# Fitting a minibinder to a Streptosporangiaceae carrier domain

A protein surface that mixes exposed hydrophobic side chains with charged ones poses a chemical problem: a binder must cover the greasy parts without stranding any charge away from water. The site considered here, on a carrier domain-containing protein from Streptosporangiaceae, is a largely helical surface of this kind, and its partner is an 80-residue minibinder. All structures and outcomes described here are model predictions, and none comes from an experiment.

Target sequence: MGSVTTLTDQIREIWEEVLGISPIDDHDDVFDLGGHSLTITQIIVRMRKRLGVEVELDDFFDNPTIAGIVKLLGDD

Starting binder: PSPEERYKMALRLFNLSEEEADVLAKAVKSNPEKAEAQFPTFAEYIRKRMEKLGEPPGIINEKLKILEKAFKELVKEVKQ

Here is the predicted structure of the unmutated complex.
Amino acid sequence: MGSVTTLTDQIREIWEEVLGISPIDDHDDVFDLGGHSLTITQIIVRMRKRLGVEVELDDFFDNPTIAGIVKLLGDD
Amino acid sequence: PSPEERYKMALRLFNLSEEEADVLAKAVKSNPEKAEAQFPTFAEYIRKRMEKLGEPPGIINEKLKILEKAFKELVKEVKQ
């Protein structure tokens, strides 16, 4: 079953690993899930290293959901 | 060392990677008011993290003093 894992699925996995919560809905607000600057920083570093995408802490303040981050990355 | 470098060095005392320290320092530089508002919450989470790793409270307190001083110096530089 190759190639059905989406960018959204990969980002969700990273959020679930860092926050210790599963399942996470694409529209769940990271701050409502207990996220803060340290945990979001860990998400950012993993997204960069594993997925090759670059986001900043301010991006999460404006786009605090998985769906929002995916849309931000698609608009680039 | 610059205030930014001192802040990153202080973050490394809490077992944060160079990459994590870079992200956090950049956030202070781009939005120092938001960073100040969040600092008490950030410091409490980082304290709890070190407690879970078994670090003695006295050592954690010393590291937090270093971190807070470096943080305040960076914020002061950025706001000027």
């Amino acid at each position: 079953m190759g190639s059905v894992t989406t960018l959204t699925d990969q980002i969700r996995e990273i959020w679930e690993e860092v926050l210790g919560i599963s399942p996470i809905d694409d529209h769940d607000d990271v701050f409502d899930l207990g996220g803060h600057s340290l945990t979001i920083t860990q998400i950012i570093v993993r997204m960069r290293k594993r997925l090759g995408v670059e986001v900043e802490l301010d991006d999460f303040f404006d786009n605090p959901t998985i769906a929002g981050i995916v849309k931000l990355l698609g608009d680039d | 060392p610059s205030p930014e470098e001192r802040y990153k060095m202080a973050l490394r005392l809490f077992n944060l990677s160079e990459e994590e320290a870079d992200v956090l320092a950049k956030a202070v530089k781009s939005n120092p008011e938001k960073a100040e508002a969040q600092f008490p919450t950030f410091a409490e989470y980082i304290r709890k993290r070190m407690e879970k790793l078994g670090e003695p409270p006295g050592i954690i307190n010393e590291k937090l003093k270093i971190l807070e001083k470096a943080f305040k110096e960076l914020v002061k530089e950025v706001k000027q």

In the starting model, binder helix 2 lies against target Thr41, Ile44, Val45 and Leu57 and reaches the charged Lys49 and Asp58. Binder helix 3 meets target His36 and Phe61, while binder Leu16, in a loop, rests on target Leu38. Each variant is made from the best design so far and compared with it.

## E19V

The E19V variant scores below the starting design. Binder Glu19, in helix 2, lies against target Val45 and Lys49 and forms a salt bridge with the lysine. Valine is shorter and uncharged, so losing that pairing is a plausible cause, although the variant cannot be placed reliably on the target. Glu19 stays.

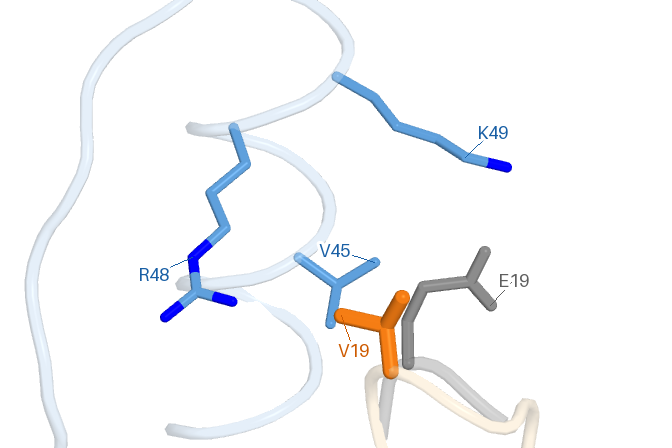
E19V is shown near target Val45, Arg48 and Lys49, with the old side chain in gray, the new one in orange and target residues in blue. Here and below, any dashes link polar atoms that lie close in one sampled model; a bond that most other predictions lack is treated as absent in the text.

## E20H

Predicted affinity falls with E20H. Binder Glu20, also in helix 2, sits against target Thr41. A rigid imidazole ring may fit there less well than a flexible acid, but the modelled binding mode is too uncertain to confirm this, and the mutation is dropped.

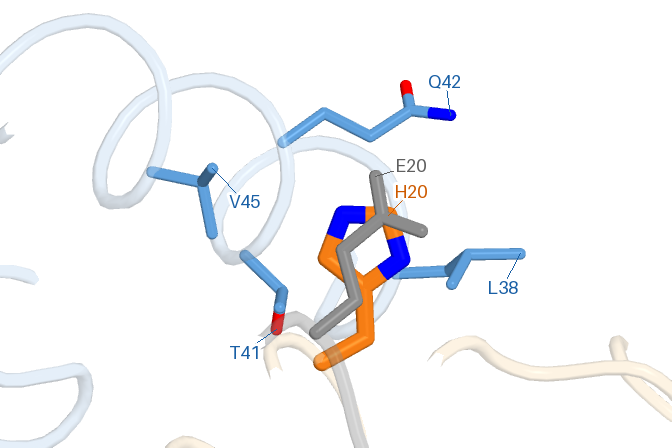
E20H is shown with target Leu38, Thr41, Gln42 and Val45.

## E19Q

E19Q is computed to be unfavorable. Glutamine has nearly the shape of binder Glu19 but lacks the charge that pairs with target Lys49. No dependable structure results, yet together with E19V this suggests that the charge itself matters. Glutamate is retained.

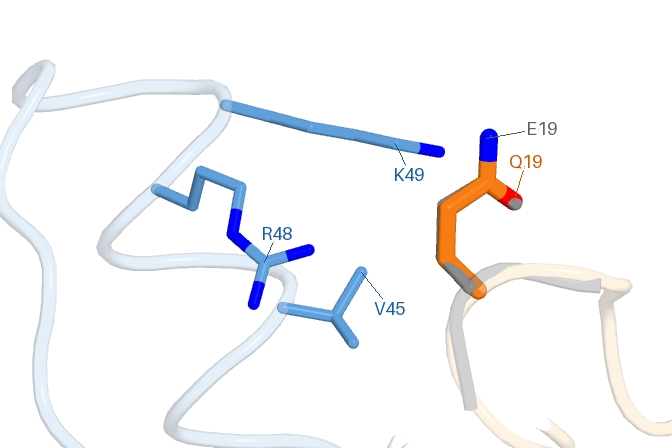
E19Q is shown with target Val45, Arg48 and Lys49.

## Y45A

The predicted effect of Y45A is positive, and this variant becomes the best design so far. Binder Tyr45, in helix 3, leans on His36 in a target loop, and alanine keeps that contact with only a methyl group. The large ring thus appears unnecessary and may hinder the helix's approach. Elsewhere, binder Glu19 loses its close packing with target Lys49.

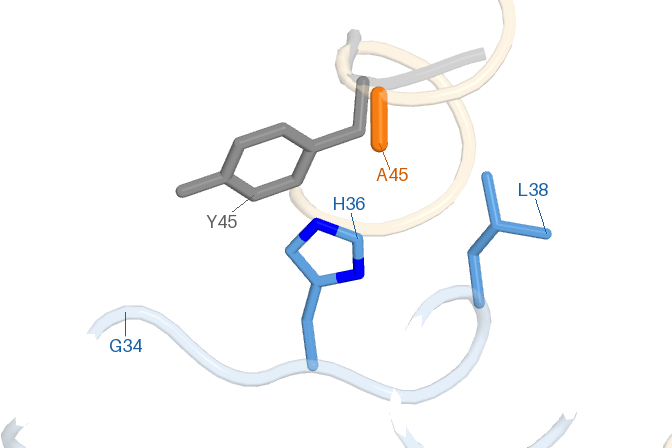
Y45A is shown with target Gly34, His36 and Leu38.

## I46E

I46E scores far below the best design so far and is discarded. Binder Ile46, in helix 3, only grazes target Leu38, so direct contact hardly explains so large a loss, and the variant has no trustworthy placement. Glutamate may bring an unpaired charge into a hydrophobic environment, either beside that leucine or between the binder's own helices.

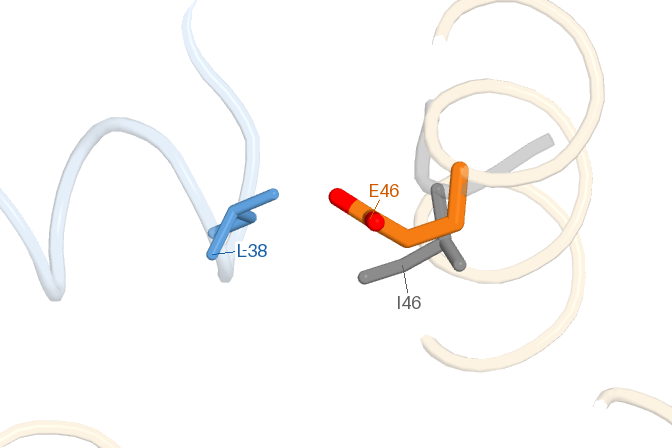
I46E is shown beside target Leu38.

## K34E

K34E is predicted to destabilize the complex and is not kept. Binder Lys34, in helix 3, lies against target Phe61, and glutamate does too. Since the contact survives, charge reversal is the likelier cause: target Asp58 and Asp62 are nearby and would be expected to repel another carboxylate.

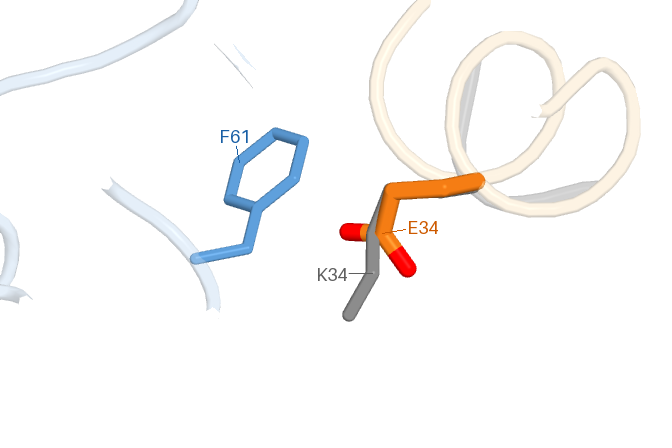
K34E is shown beside target Phe61.

## I46M

I46M leaves predicted affinity about where it was. Methionine settles against target Leu38, which binder Ile46 merely brushes, but the closer contact brings no evident gain. Set beside I46E, this suggests that staying nonpolar matters more here than exact shape. Ile46 remains.

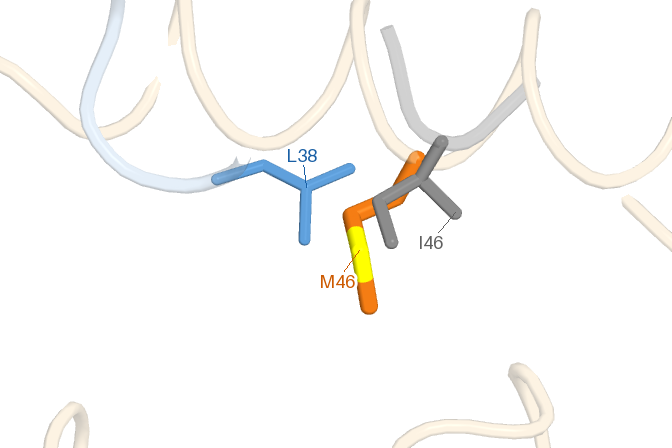
I46M is shown beside target Leu38.

## S30R and F42L

Together, S30R and F42L raise predicted affinity, and both are carried forward. In helix 2, binder Ser30 hydrogen-bonds to target Asp58, whereas Arg30 extends along target Glu56 and forms salt bridges with Asp58 and Asp59. A long cation is a natural match for this acidic cluster.

In helix 3, binder Leu42 covers target Ser37 and Leu38 as Phe42 did, with less bulk. Binder Leu16 and Ala45 also pick up contact with target Leu38, and binder Glu19 settles back against target Lys49. Because the mutations arrive together, the gain cannot be assigned to either from this variant.

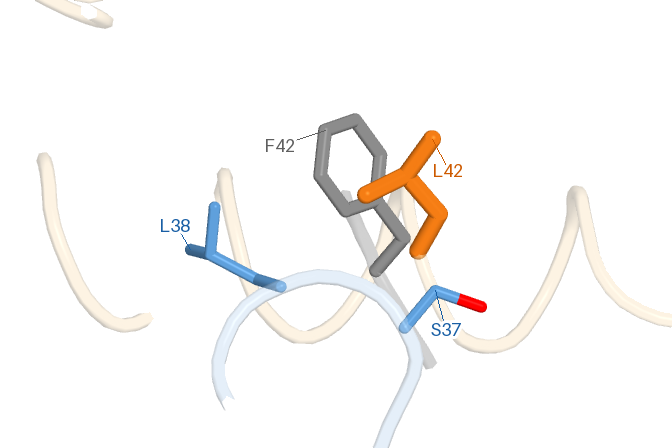
F42L is shown with target Ser37 and Leu38.

## V23N

With V23N, predicted affinity falls steeply. Binder Val23, in helix 2, nestles against target Thr41 and Ile44, while the asparagine variant yields no credible bound arrangement. An amide of similar size would probably give up water here without finding good hydrogen bonds, and asparagine is also a poor helix former. Val23 is kept.

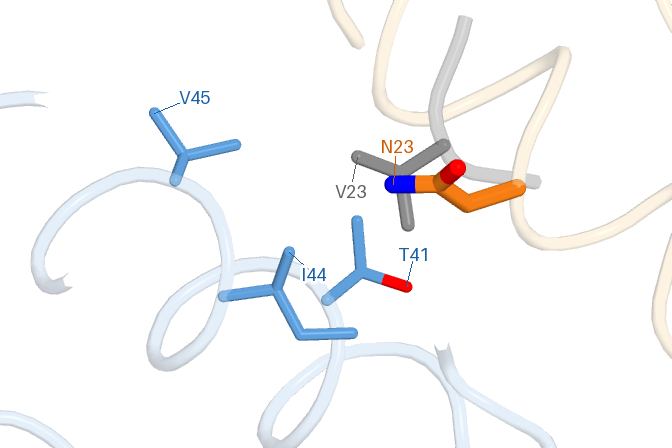
V23N is shown with target Thr41, Ile44 and Val45.

## K26R

K26R scores above the best design so far and takes its place. Binder Lys26, in helix 2, lies along target Glu56 and forms a salt bridge with it, and arginine preserves both interactions. Its broad guanidinium group may engage the carboxylate with better geometry. Binder Arg30 and Lys34 now also press against target Asp58, so some of the benefit could come from a closer fit across the acidic patch.

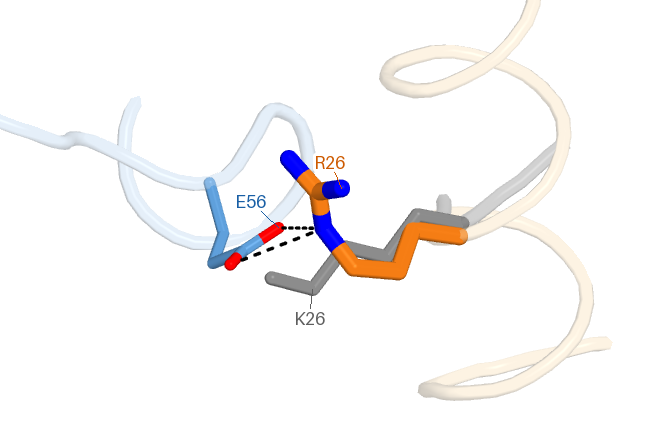
K26R is shown beside target Glu56.

## E20D and A45K

The combination of E20D and A45K is computed to be strongly unfavorable, and neither is kept. Beforehand, binder Glu20 touches target Thr41, and binder Ala45 touches target His36 and Leu38; afterwards, the binder's position is uncertain. Aspartate shortens the reach at position 20 and suits a helix less well, while lysine adds length and charge where a methyl group sufficed. Either or both could be responsible.

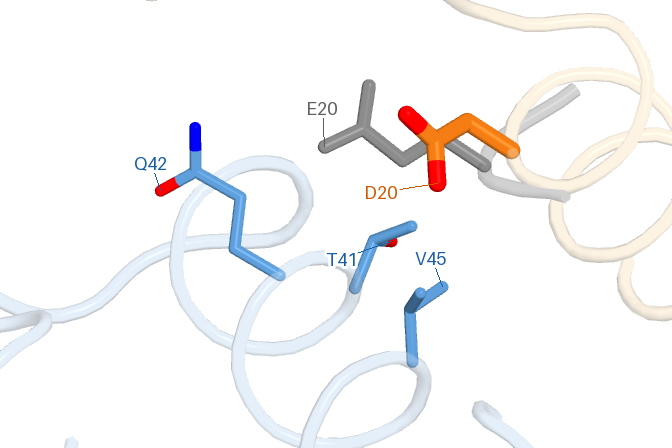
E20D is shown with target Thr41, Gln42 and Val45, with the variant superimposed on the earlier design's pose.

## I46M alongside Leu42

Made in the updated design, I46M again has an essentially neutral predicted effect. This time methionine only skims target Leu38, just as binder Ile46 does. The outcome is the same whether or not methionine makes full contact, which suggests that this contact contributes little. Isoleucine stays.

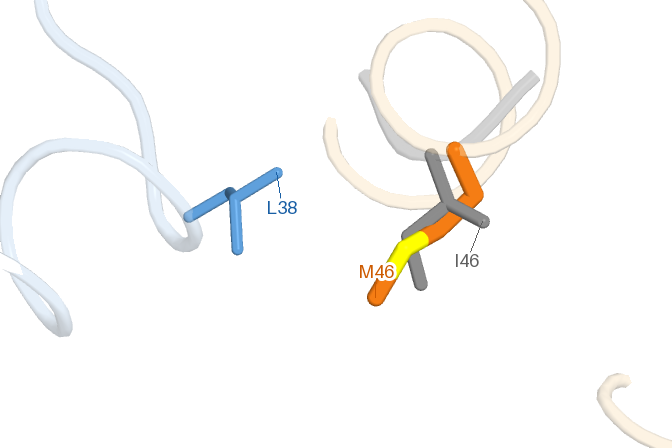
I46M is shown next to target Leu38.

## A45V

A45V scores about level with the best design so far, which keeps alanine. Binder Val45 meets target His36 and Leu38 just as Ala45 does. There seems to be room for a small branched side chain, but no reward for the additional carbon.

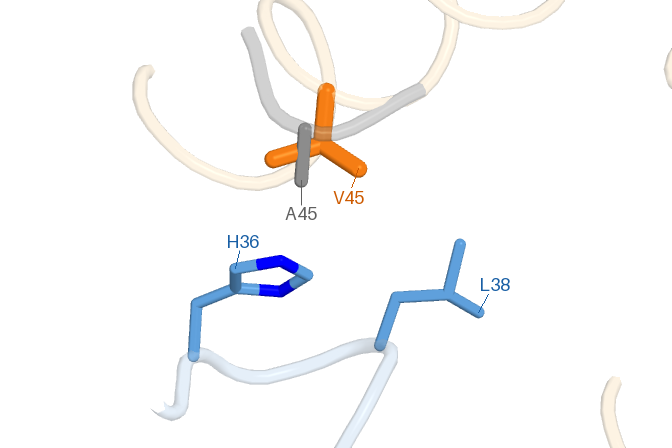
A45V is shown with target His36 and Leu38.

## R30G

R30G is predicted to destabilize the complex greatly, so arginine stays. Binder Arg30 lies against target Glu56 and Asp58 and forms salt bridges with Asp58 and Asp59, whereas glycine scarcely reaches Asp58. The losses spread: binder Lys34 gives up its contact with target Asp58 and its salt bridge to Asp62, and binder Glu19 no longer rests on target Lys49.

This supports an important role for Arg30. Glycine may also loosen helix 2, however, so the result does not reveal how much arginine adds over the original serine.

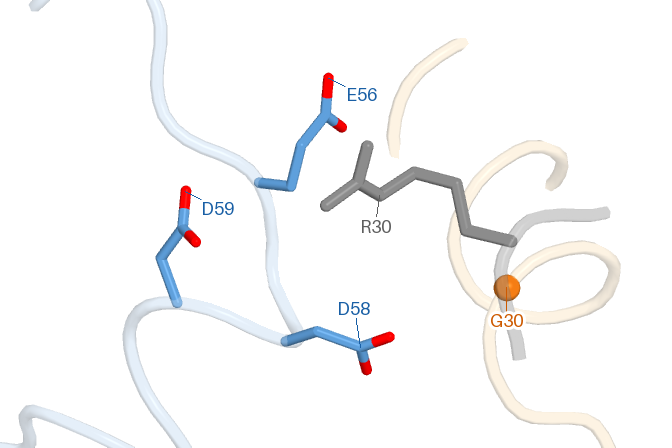
R30G is shown with target Glu56, Asp58 and Asp59.

## E19V alongside Arg26 and Arg30

In this background, the predicted effect of E19V is again negative. Binder Glu19 spans target Val45 and Lys49, but valine reaches only Val45. A new salt bridge between binder Arg30 and target Glu56 does not make up the difference. The result fits a preference for a long acidic side chain near the target lysine, and Glu19 is retained.

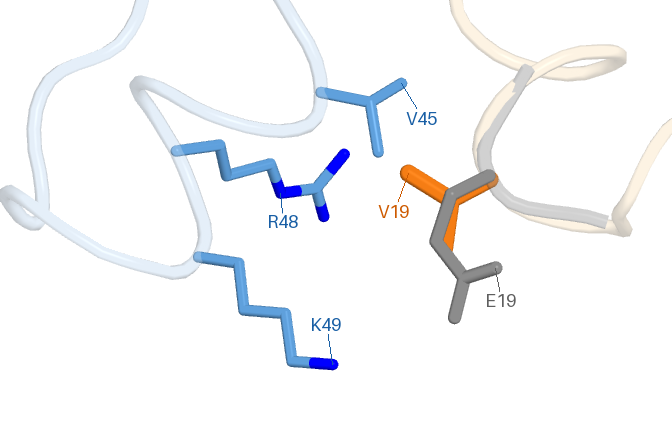
E19V is shown with target Val45, Arg48 and Lys49.

## K34R

K34R is computed to be favorable and joins the best design so far. Binder Lys34 touches target Asp58 and Phe61 and forms a salt bridge with Asp62. Arginine stays against the aromatic ring and pairs with both Asp58 and Asp62, probably because its wider charged group can serve neighboring carboxylates at once. The gain comes even though binder Arg30 loses its packing against target Asp58 and its salt bridge to Asp59. Along with K34E, this points to a preference for positive charge at binder position 34.

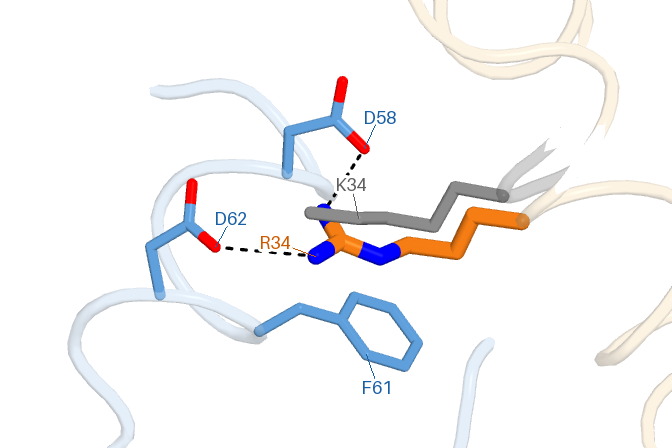
K34R is shown with target Asp58, Phe61 and Asp62.

## R49K

Predicted affinity is practically unchanged by R49K, and the mutation is not adopted. Binder Arg49, in helix 3, makes only glancing contact with target Leu38 and Gln42, and lysine keeps a faint touch on Leu38 alone. Neither forms a salt bridge with the target, which may explain why they are interchangeable here, unlike at binder positions 26 and 34.

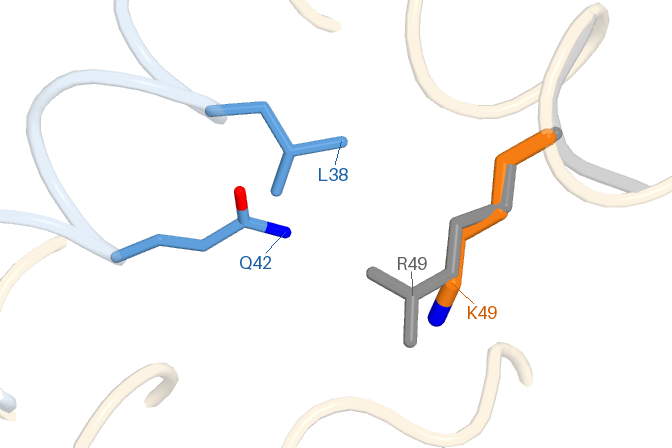
R49K is shown with target Leu38 and Gln42.

## E19W and V23Q

The variant carrying E19W and V23Q scores far below the best design so far and is set aside. Tryptophan removes the charge that binder Glu19 offers target Lys49, and glutamine puts a longer, polar group where binder Val23 meets target Thr41 and Ile44. The new contacts cannot be read with confidence. Both positions have proved sensitive to other substitutions, but this variant does not separate their effects.

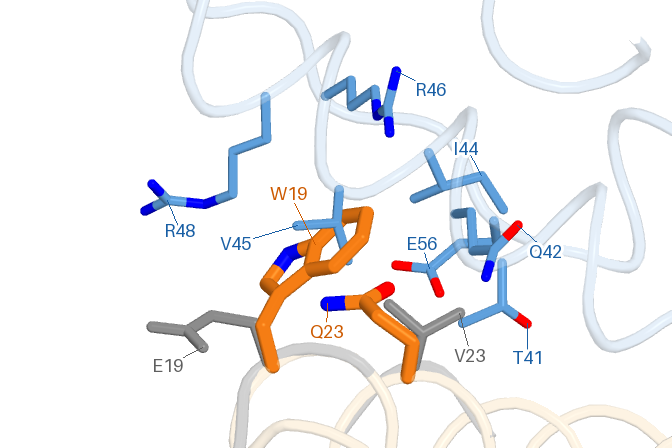
V23Q and E19W are shown with target Thr41, Gln42, Ile44, Val45, Arg46, Arg48 and Glu56, with the variant superimposed on the earlier design's pose.

## L24Y

L24Y has a large negative predicted effect, so leucine stays. Binder Leu24, in helix 2, lightly touches target Ser37, Thr41 and Leu57. Tyrosine presses against all of them and hydrogen-bonds to target Ser37 and Thr41 and to the backbone of Ser37 and Leu38. Binder Ile46 and Arg49 also gain contact with target Leu38.

These richer contacts do not explain the loss. The ring may crowd the interface, or burying its hydroxyl may cost more than the hydrogen bonds return.

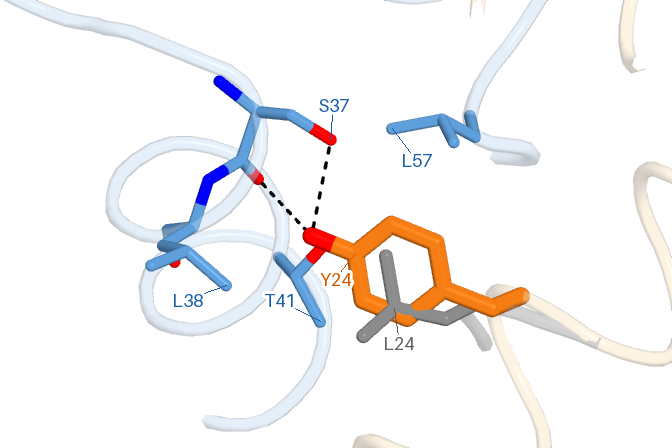
L24Y is shown with target Ser37, Leu38, Thr41 and Leu57.

## The design with K26R, S30R, K34R, F42L and Y45A

The best design overall combines these mutations. It scores far above the starting design, and its interface is predicted with confidence.

Final binder: PSPEERYKMALRLFNLSEEEADVLARAVKRNPERAEAQFPTLAEAIRKRMEKLGEPPGIINEKLKILEKAFKELVKEVKQ

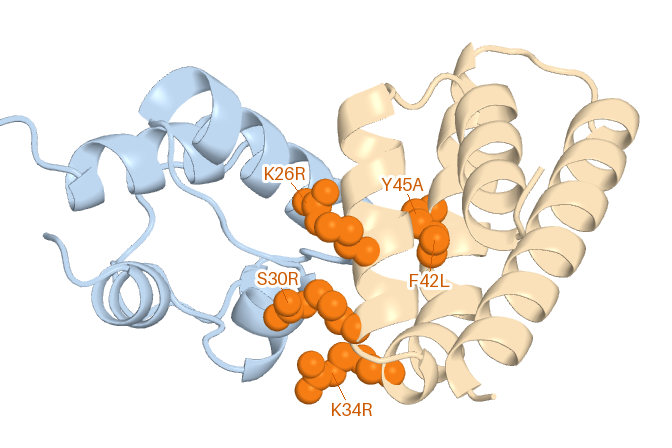
The whole final complex is shown with the target in pale blue, the binder in pale orange and the side chains that differ from the start as orange spheres.

## What this target wants from a binder

The predictions favor arginines facing the target's acidic patch: binder Arg26 pairs with target Glu56, binder Arg30 with target Asp58, and binder Arg34 with target Asp58 and Asp62. Arginine is preferred to lysine at positions 26 and 34. At target Lys49 the polarity reverses, and binder Glu19 is favored over valine or glutamine.

Between these charged regions, the models favor nonpolar side chains of modest size. Binder Val23 covers target Thr41 and Ile44, binder Leu42 covers target Ser37 and Leu38, and alanine or valine at binder position 45 suits target His36 and Leu38. Binder Leu24 and a nonpolar residue at position 46 are worth keeping despite their light contacts, as is Glu20 against target Thr41. Binder Leu16, Ala27 and Gln38 also lie in the interface, but their preferences are untested.

The predictions argue against removing the binder's negative charge at position 19, reversing its positive charge at 34, or placing histidine at 20, asparagine at 23, glycine at 30 or glutamate at 46. They also disfavor tyrosine at 24 or 45, even where the larger ring makes more contact with the target.